Researcher: The target is a BLUF domain-containing protein.

Target sequence: MTSPIERIVYRSDAVALSEGPIDVSGIVSTSVRNNAKRRVTGALALRDGTFVQVLEGDPEVLTALLETLEGDDRHRNVRVLARWPVQAQLFMGWAMALVDTRGLSAHHSKLLTQTGSGAQVTGVMIDLASARLGSMI

Starting binder: MDRKLTKETAKELVEAYKIEDPDERKKVLNKIYRKYRKKSWQLANYGYMLMDVLESENAEKNLAELIVFAEGTPMIMLIDIYFELA

Backbone model:
Amino acid sequence: MTSPIERIVYRSDAVALSEGPIDVSGIVSTSVRNNAKRRVTGALALRDGTFVQVLEGDPEVLTALLETLEGDDRHRNVRVLARWPVQAQLFMGWAMALVDTRGLSAHHSKLLTQTGSGAQVTGVMIDLASARLGSMI
Amino acid sequence: MDRKLTKETAKELVEAYKIEDPDERKKVLNKIYRKYRKKSWQLANYGYMLMDVLESENAEKNLAELIVFAEGTPMIMLIDIYFELA
């Protein structure tokens, strides 16, 4: 059971729509519908014009999803930071968690949008998702 | 993050990591995850993240990177306790 689950972490540059701000809610809604059908889980952050997304699921499904995401005109310059096999989907129950990046330390903000490895970015995203869960109590 | 709960989690992770058969270890880790997720989603996920790093091909490098993330977060407590018990 060397799990068929992989985790992908990528960054991309957000593109403002010609008639409005960045369409975060549309991206989240589309991701929730598509990811749930394919048992993909993950989280999405937007910080300083950069999208950061963690995706977890079956490797072939994730490959197809990346191809779809690369064609989405709401962002550009999709760059995969890391892709690796994992023991479990950390974002279970969340087809796509939109996390709130307000209040991130400068250290974590830099890891998230600039310098972090896949593991470091995943850690920042877990902490952001945990804060969301704590506030929902 | 609850120190007592963190210590309980660390103890179980230390014992799980001693399991040499990867399939049996994964089963035990999943049981630990489900047990502690009910109490703290964050702590349970930190446990998986630590185990993923320790099981990785470049464990020493990956652990160093994880510690950089963990500084100033509750995860550093789990890491410290894990290695005290190991």
């Amino acid at each position: 059971m060397t799990s068929p689950i992989e985790r992908i972490v990528y960054r991309s540059d957000a593109v403002a729509l010609s008639e409005g701000p960045i369409d975060v809610s549309g991206i989240v809604s589309t991701s929730v519908r598509n990811n749930a059908k394919r048992r993909v889980t993950g989280a999405l952050a937007l910080r300083d014009g950069t999208f950061v997304q963690v995706l977890e699921g079956d490797p072939e499904v994730l490959t197809a999803l990346l191809e779809t995401l690369e064609g989405d005109d709401r962002h550009r310059n999709v760059r995969v930071l890391a892709r690796w096999p994992v023991q479990a989907q950390l974002f279970m129950g969340w087809a796509m968690a939109l996390v709130d990046t307000r209040g991130l330390s400068a250290h974590h903000s830099k890891l998230l949008t600039q310098t972090g490895s896949g593991a470091q970015v995943t850690g920042v995203m877990i902490d952001l998702a945990s804060a969301r869960l704590g506030s929902m109590i | 993050m609850d120190r007592k709960l963190t210590k309980e989690t660390a103890k179980e992770l230390v014992e799980a990591y001693k399991i040499e058969d990867p399939d049996e270890r994964k089963k035990v880790l999943n049981k630990i995850y489900r047990k502690y997720r009910k109490k703290s989603w964050q702590l349970a996920n930190y446990g998986y993240m630590l185990m993923d790093v320790l099981e990785s091909e470049n464990a020493e490098k990956n652990l160093a990177e994880l510690i950089v993330f963990a500084e100033g977060t509750p995860m550093i407590m789990l890491i410290d306790i894990y290695f005290e018990l190991a």

Modeller: Every structure and effect on binding here is a computed prediction, not a measurement.

Researcher: How would you categorise the binder replacement E to N at position 65: affinity-enhancing, reducing or neutral?

Modeller: Strongly affinity-reducing, by prediction. Binder E65 hydrogen-bonds to target S117 and rests against Q120, which its backbone also bonds. With asparagine, no reliable complex emerges. Losing the negative charge may be responsible.

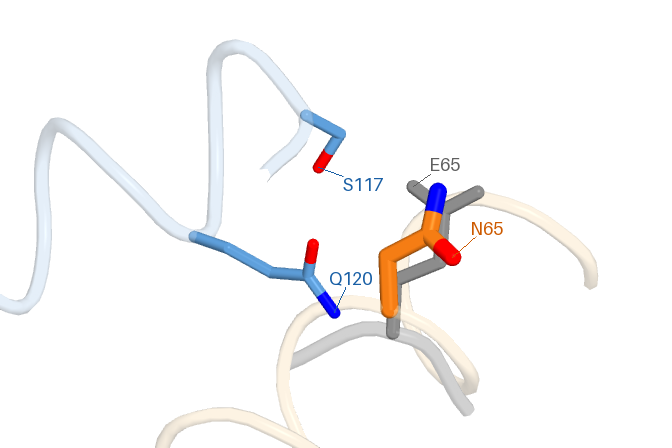
E to N at position 65 beside target S117 and Q120, with the old side chain gray, the new one orange and target residues blue. Only one of the repeated predictions is pictured each time, with dashes for its possible hydrogen bonds; only those that persist from model to model count as bonds in the text.

Researcher: Take W to M at position 41, Y to F at 46 and T to H at 73. Does this design retain, exceed or fall short of the starting binding?

Modeller: It is predicted to fall far short, with no dependable placement. Binder W41 normally covers a largely nonpolar target patch around F91 and I126, Y46 hydrogen-bonds to target D127, and T73 only grazes the surface. Phenylalanine lacks tyrosine's bonding hydroxyl, but no single replacement can be blamed.

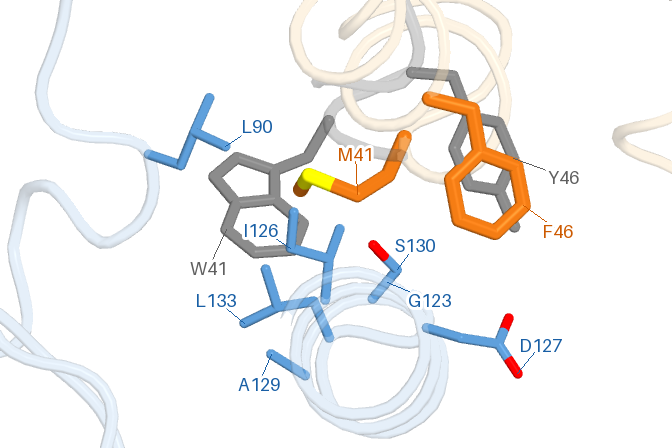
W to M at position 41 and Y to F at 46, with target I126, D127 and S130.

Researcher: Might F to K at position 69 bind more poorly?

Modeller: Yes, much poorer binding is expected, and the binding mode becomes uncertain. From the binder's fourth helix, F69 lies against target H108, Q120, G123, V124 and D127. A flexible, charged lysine probably cannot substitute for that broad ring.

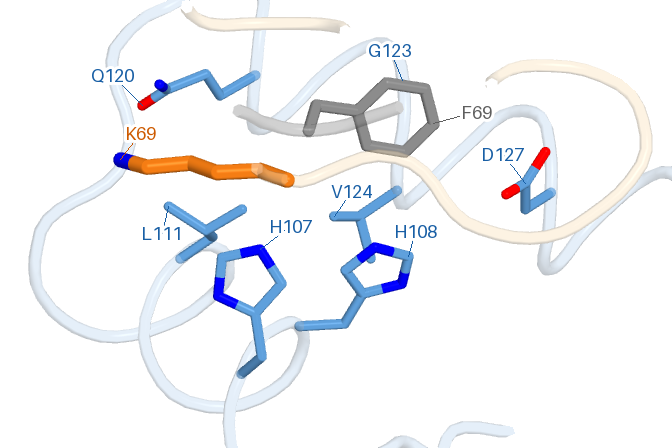
F to K at position 69, overlaid on the earlier pose, with target H108, G123 and V124.

Researcher: How would you classify Q to A at position 42?

Modeller: As sharply reducing predicted affinity, leaving no clear docking. Binder Q42, on the third helix, hydrogen-bonds to target D127 and touches S130. Alanine has neither the reach nor the amide, which may contribute.

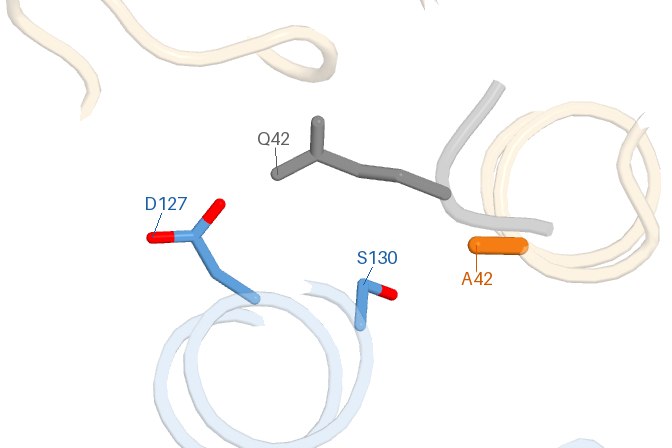
Q to A at position 42, with target D127 and S130.

Researcher: How does Y to W at position 46 compare with the start?

Modeller: Its computed binding falls far short, without a settled arrangement. The larger indole presumably cannot reproduce the geometry of tyrosine's hydrogen bond to target D127.

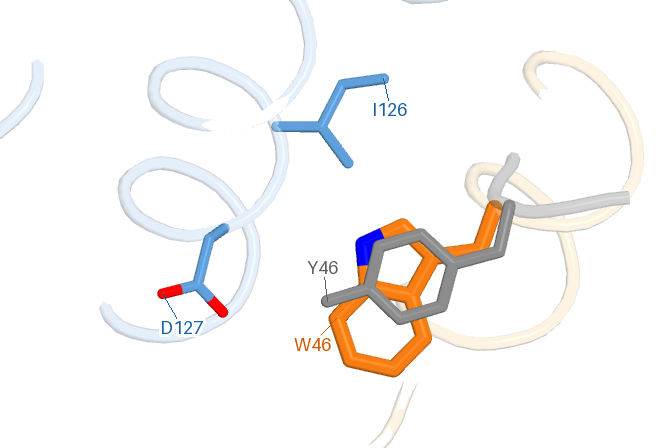
Y to W at position 46, with target I126 and D127.

Researcher: Could T to A at position 73 weaken binding?

Modeller: Yes, a large loss is predicted, with no trustworthy complex. This binder loop residue only brushes target H108 and D127, so its contacts do not explain the result.

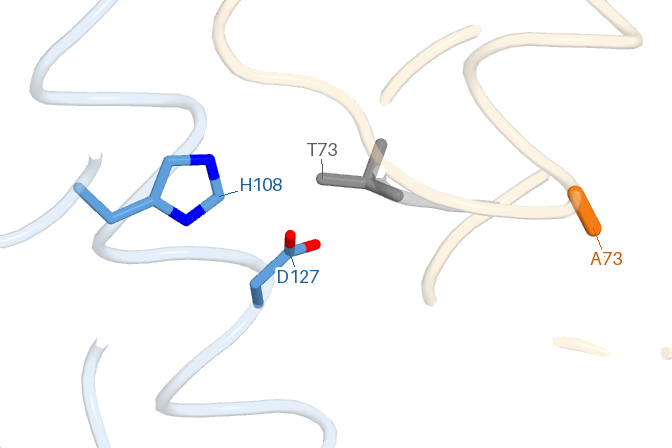
T to A at position 73, overlaid on the earlier pose, with target H108 and D127.

Researcher: Which category fits F to N at position 69?

Modeller: Strongly affinity-reducing in the prediction, and again the placement is unresolved. Neutral asparagine fares like lysine, suggesting that the problem is losing the large nonpolar face over target G123 and V124.

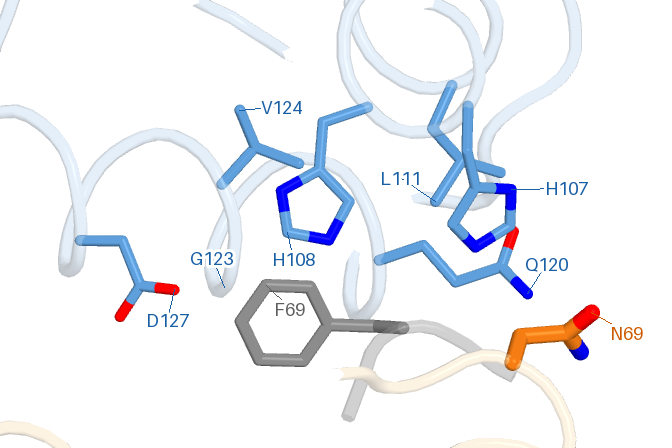
F to N at position 69, overlaid on the earlier pose, with target H108, G123 and V124.

Researcher: Where does a design with K to Y at position 27, W to V at 41 and V to T at 68 stand?

Modeller: It retains predicted binding, so the start remains the current lead. Binder position 27 has no consistent contact either way, and T68 keeps the backbone bond to target H107. V41 reaches only target L133. Binder N45 gains a bond to target S130, while binder R37 loses target M92 and binder Q42 loses target D127 and S130. Those Q42 contacts therefore seem an incomplete explanation for the alanine result.

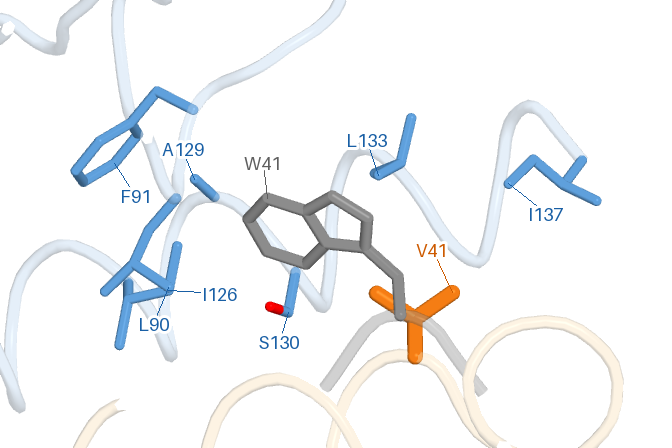
W to V at position 41, with target F91, I126 and L133.

Researcher: Might D to L at position 52 bind less well?

Modeller: Yes, far weaker binding is expected, with no convincing bound arrangement. Binder D52, on the third helix, forms a salt bridge with target R7. Leucine is similarly branched but offers arginine no countercharge.

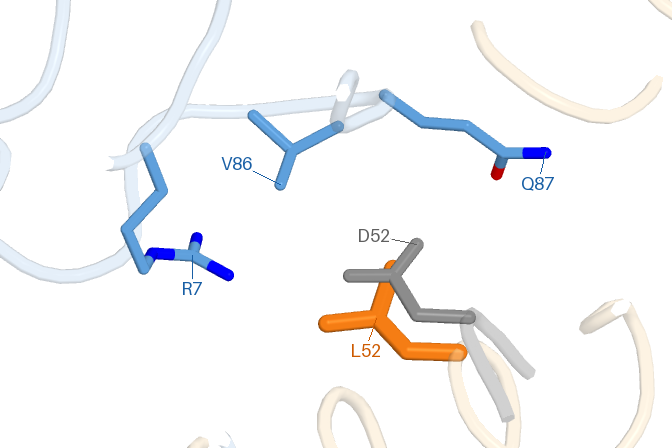
D to L at position 52, with target R7, V86 and Q87.

Researcher: How would you categorise M to L at position 49?

Modeller: Strongly affinity-enhancing, as modelled, and this design becomes the current lead. On the third helix, methionine touches target G123, whereas leucine meets T122 and I126. Binder W41 also gains target W94, and binder Y46 gains target I126. The compact, branched side chain may seat the helix more snugly.

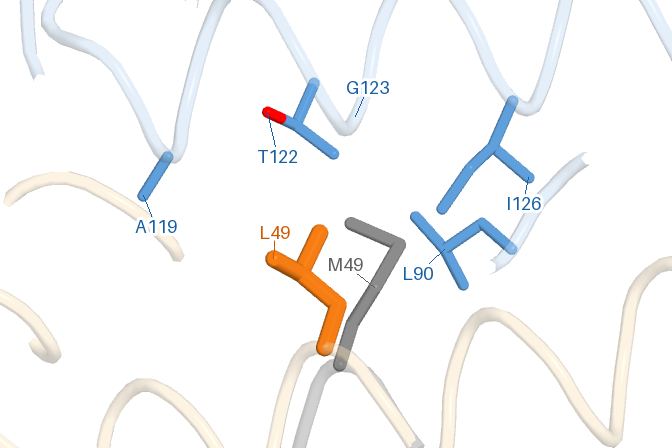
M to L at position 49, with target T122, G123 and I126.

Researcher: Does combining N to Q at position 30, N to A at 45 and E to D at 65 retain, exceed or fall short of that binding?

Modeller: It is predicted to exceed it, and all three carry forward. Binder N30 hardly reaches the target, while the longer Q30 hydrogen-bonds to the backbone of target Q87. A45 keeps target I126 but loses L90 here. D65 keeps target Q120 without the S117 bond, hinting that its charge matters more than that bond. The credit cannot be divided among them.

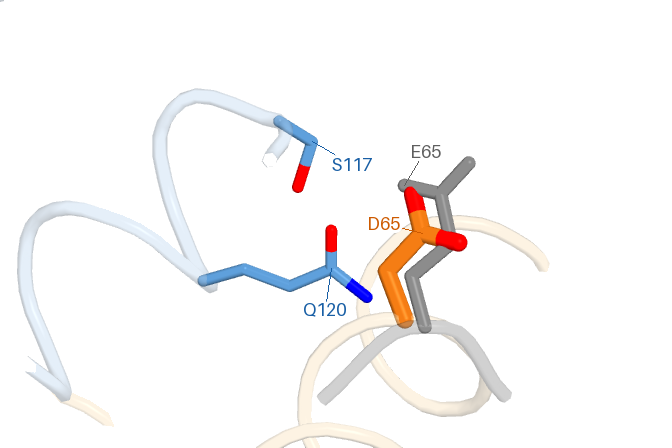
E to D at position 65, with target S117 and Q120.

Researcher: Would L to F at position 49 be expected to bind more poorly?

Modeller: No, predicted binding is similar, and leucine stays. The ring keeps target T122 and I126 and adds W84 and A119, while binder A45 loses target I126. There seems to be room for a larger hydrophobe, without a net reward.

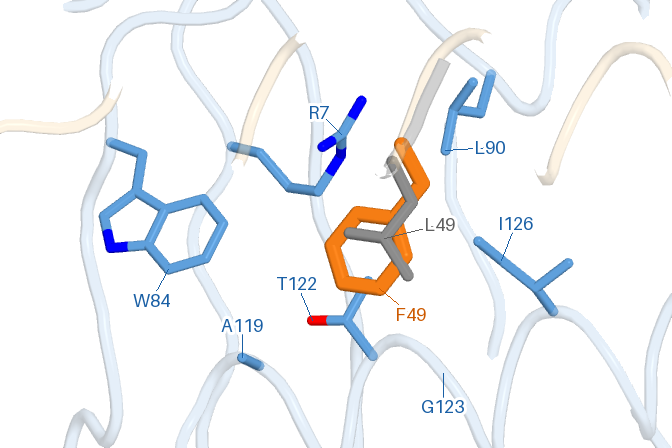
L to F at position 49, with target W84, A119, T122 and I126.

Researcher: Which category does V to E at position 68 belong in?

Modeller: Affinity-neutral by prediction, so valine stays. Glutamate trades the backbone bond to target H107 for packing against it, and hydrogen-bonds to target Q120. These changes may roughly cancel.

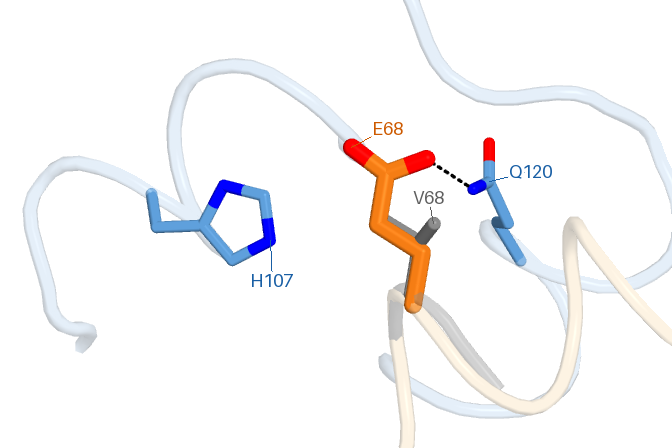
V to E at position 68, with target H107 and Q120.

Researcher: How does D to M at position 52 compare with the current lead?

Modeller: Its modelled binding falls far short. Methionine touches target W84 but gives up the R7 salt bridge and V86 contact. Both nonpolar replacements here fare badly, pointing to the charge pair as important.

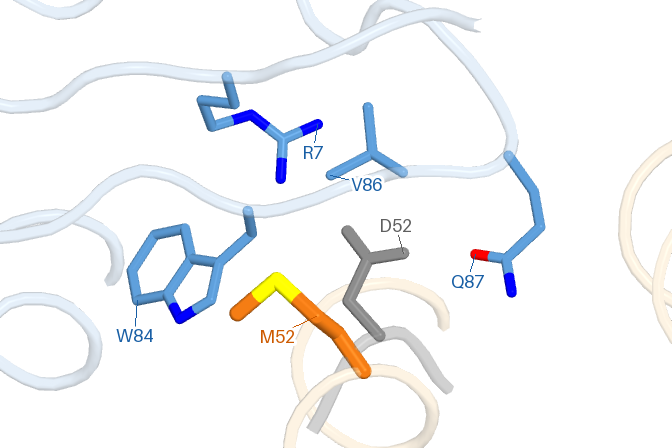
D to M at position 52, with target R7, W84 and V86.

Researcher: Might E to D at position 55 weaken binding?

Modeller: No, similar binding is expected, and glutamate stays. The shorter aspartate loses the hydrogen bond to target Q87 and only skims it, so that bond probably contributes little.

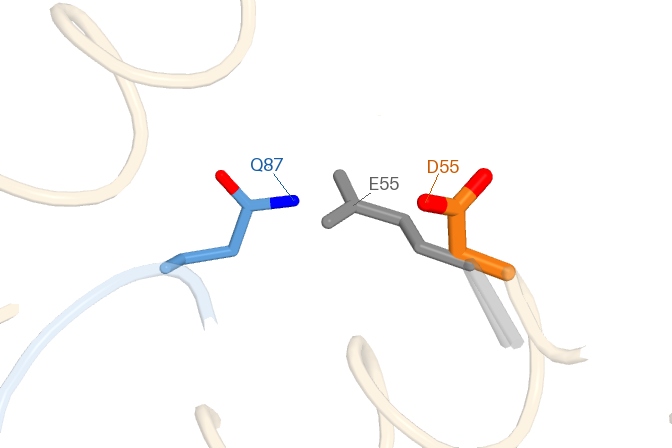
E to D at position 55, with target Q87.

Researcher: How would you classify W to F at position 41?

Modeller: As neutral for predicted affinity, so tryptophan is kept. Phenylalanine still covers target F91, I126, A129 and S130, touching W94 instead of L133. A smaller ring apparently suffices.

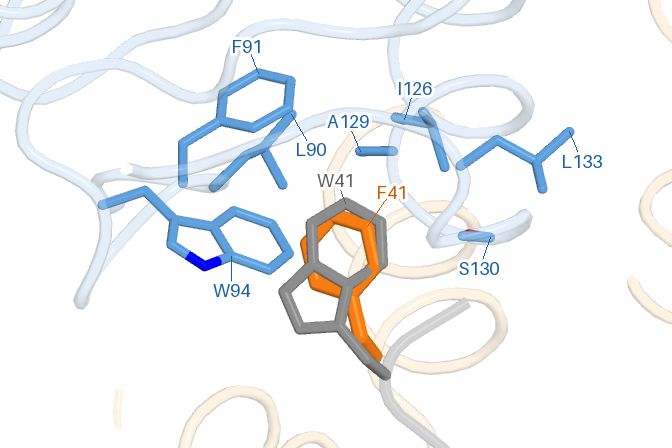
W to F at position 41, with target F91, W94, I126 and L133.

Researcher: Where does Y to I at position 48 stand against the current lead?

Modeller: It exceeds it in predicted binding and takes its place. On the third helix, isoleucine keeps target Q87, A88 and L90 but drops Q89. On the second, binder D23 and K27 gain target T2, and binder K26 gains target I5. Less bulk may let that helix approach the target's N-terminus.

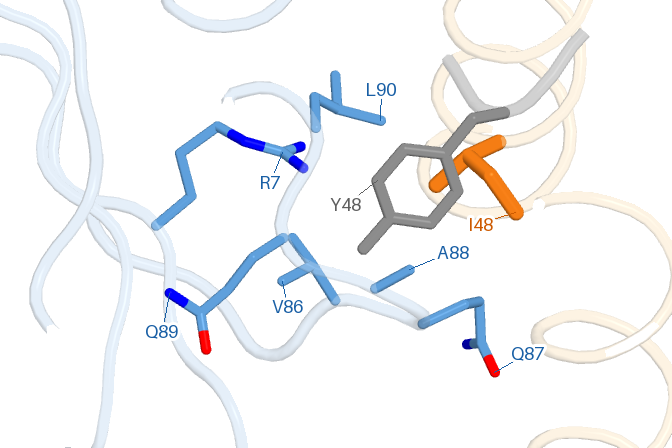
Y to I at position 48, with target Q87, A88, Q89 and L90.

Researcher: Might a design with K to S at position 26, Y to I at 46 and F to V at 69 bind more poorly?

Modeller: Yes, much poorer binding is predicted, so none is kept. Binder S26 bonds to target Q87 but loses T2, S3 and I5. I46 loses the bond to target D127, and V69 no longer packs against target H108 or D127. This fits earlier results at 46 and 69, though the effects are not separable.

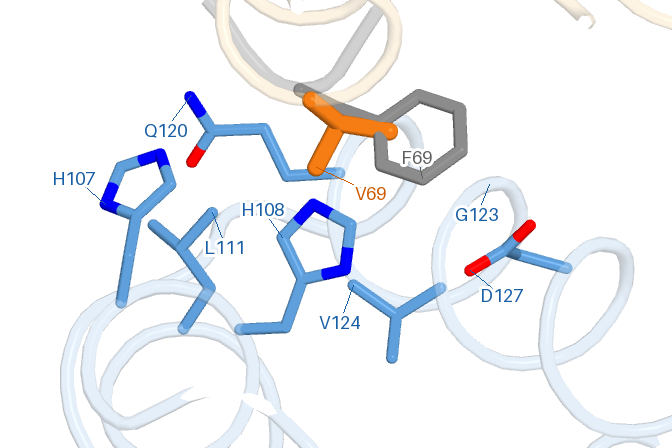
F to V at position 69, with target H108, V124 and D127.

Researcher: Which design ranks best overall?

Modeller: The one carrying N to Q at position 30, N to A at 45, Y to I at 48, M to L at 49 and E to D at 65. It is predicted to bind far better than the start, with a confidently modelled interface.

Its sequence: MDRKLTKETAKELVEAYKIEDPDERKKVLQKIYRKYRKKSWQLAAYGILLMDVLESENAEKNLADLIVFAEGTPMIMLIDIYFELA

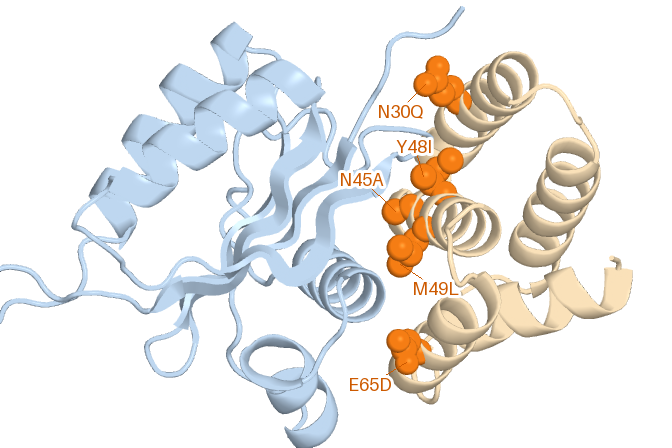
The whole final complex, with the target pale blue, the binder pale orange and side chains differing from the start as orange spheres.

Researcher: What does this target want from a binder?

Modeller: The predictions favor a nonpolar face on the binder's third helix: leucine or phenylalanine at 49 against target T122 and I126, isoleucine at 48 against the target's Q87 to L90 loop, and tryptophan or phenylalanine at 41 over target F91. Around it, they favor aspartate at 52 for target R7, tyrosine at 46 and glutamine at 42 for target D127, and phenylalanine at 69 over target G123 and V124. An acidic residue at 65 also seems preferred, while binder Q30 and A45 are supported only in combination.

Binder positions 55 and 68 tolerate the replacements tried. The predictions argue against a nonpolar residue at 52, a polar one at 69, tryptophan at 46, asparagine at 65, and alanine at 42 or 73.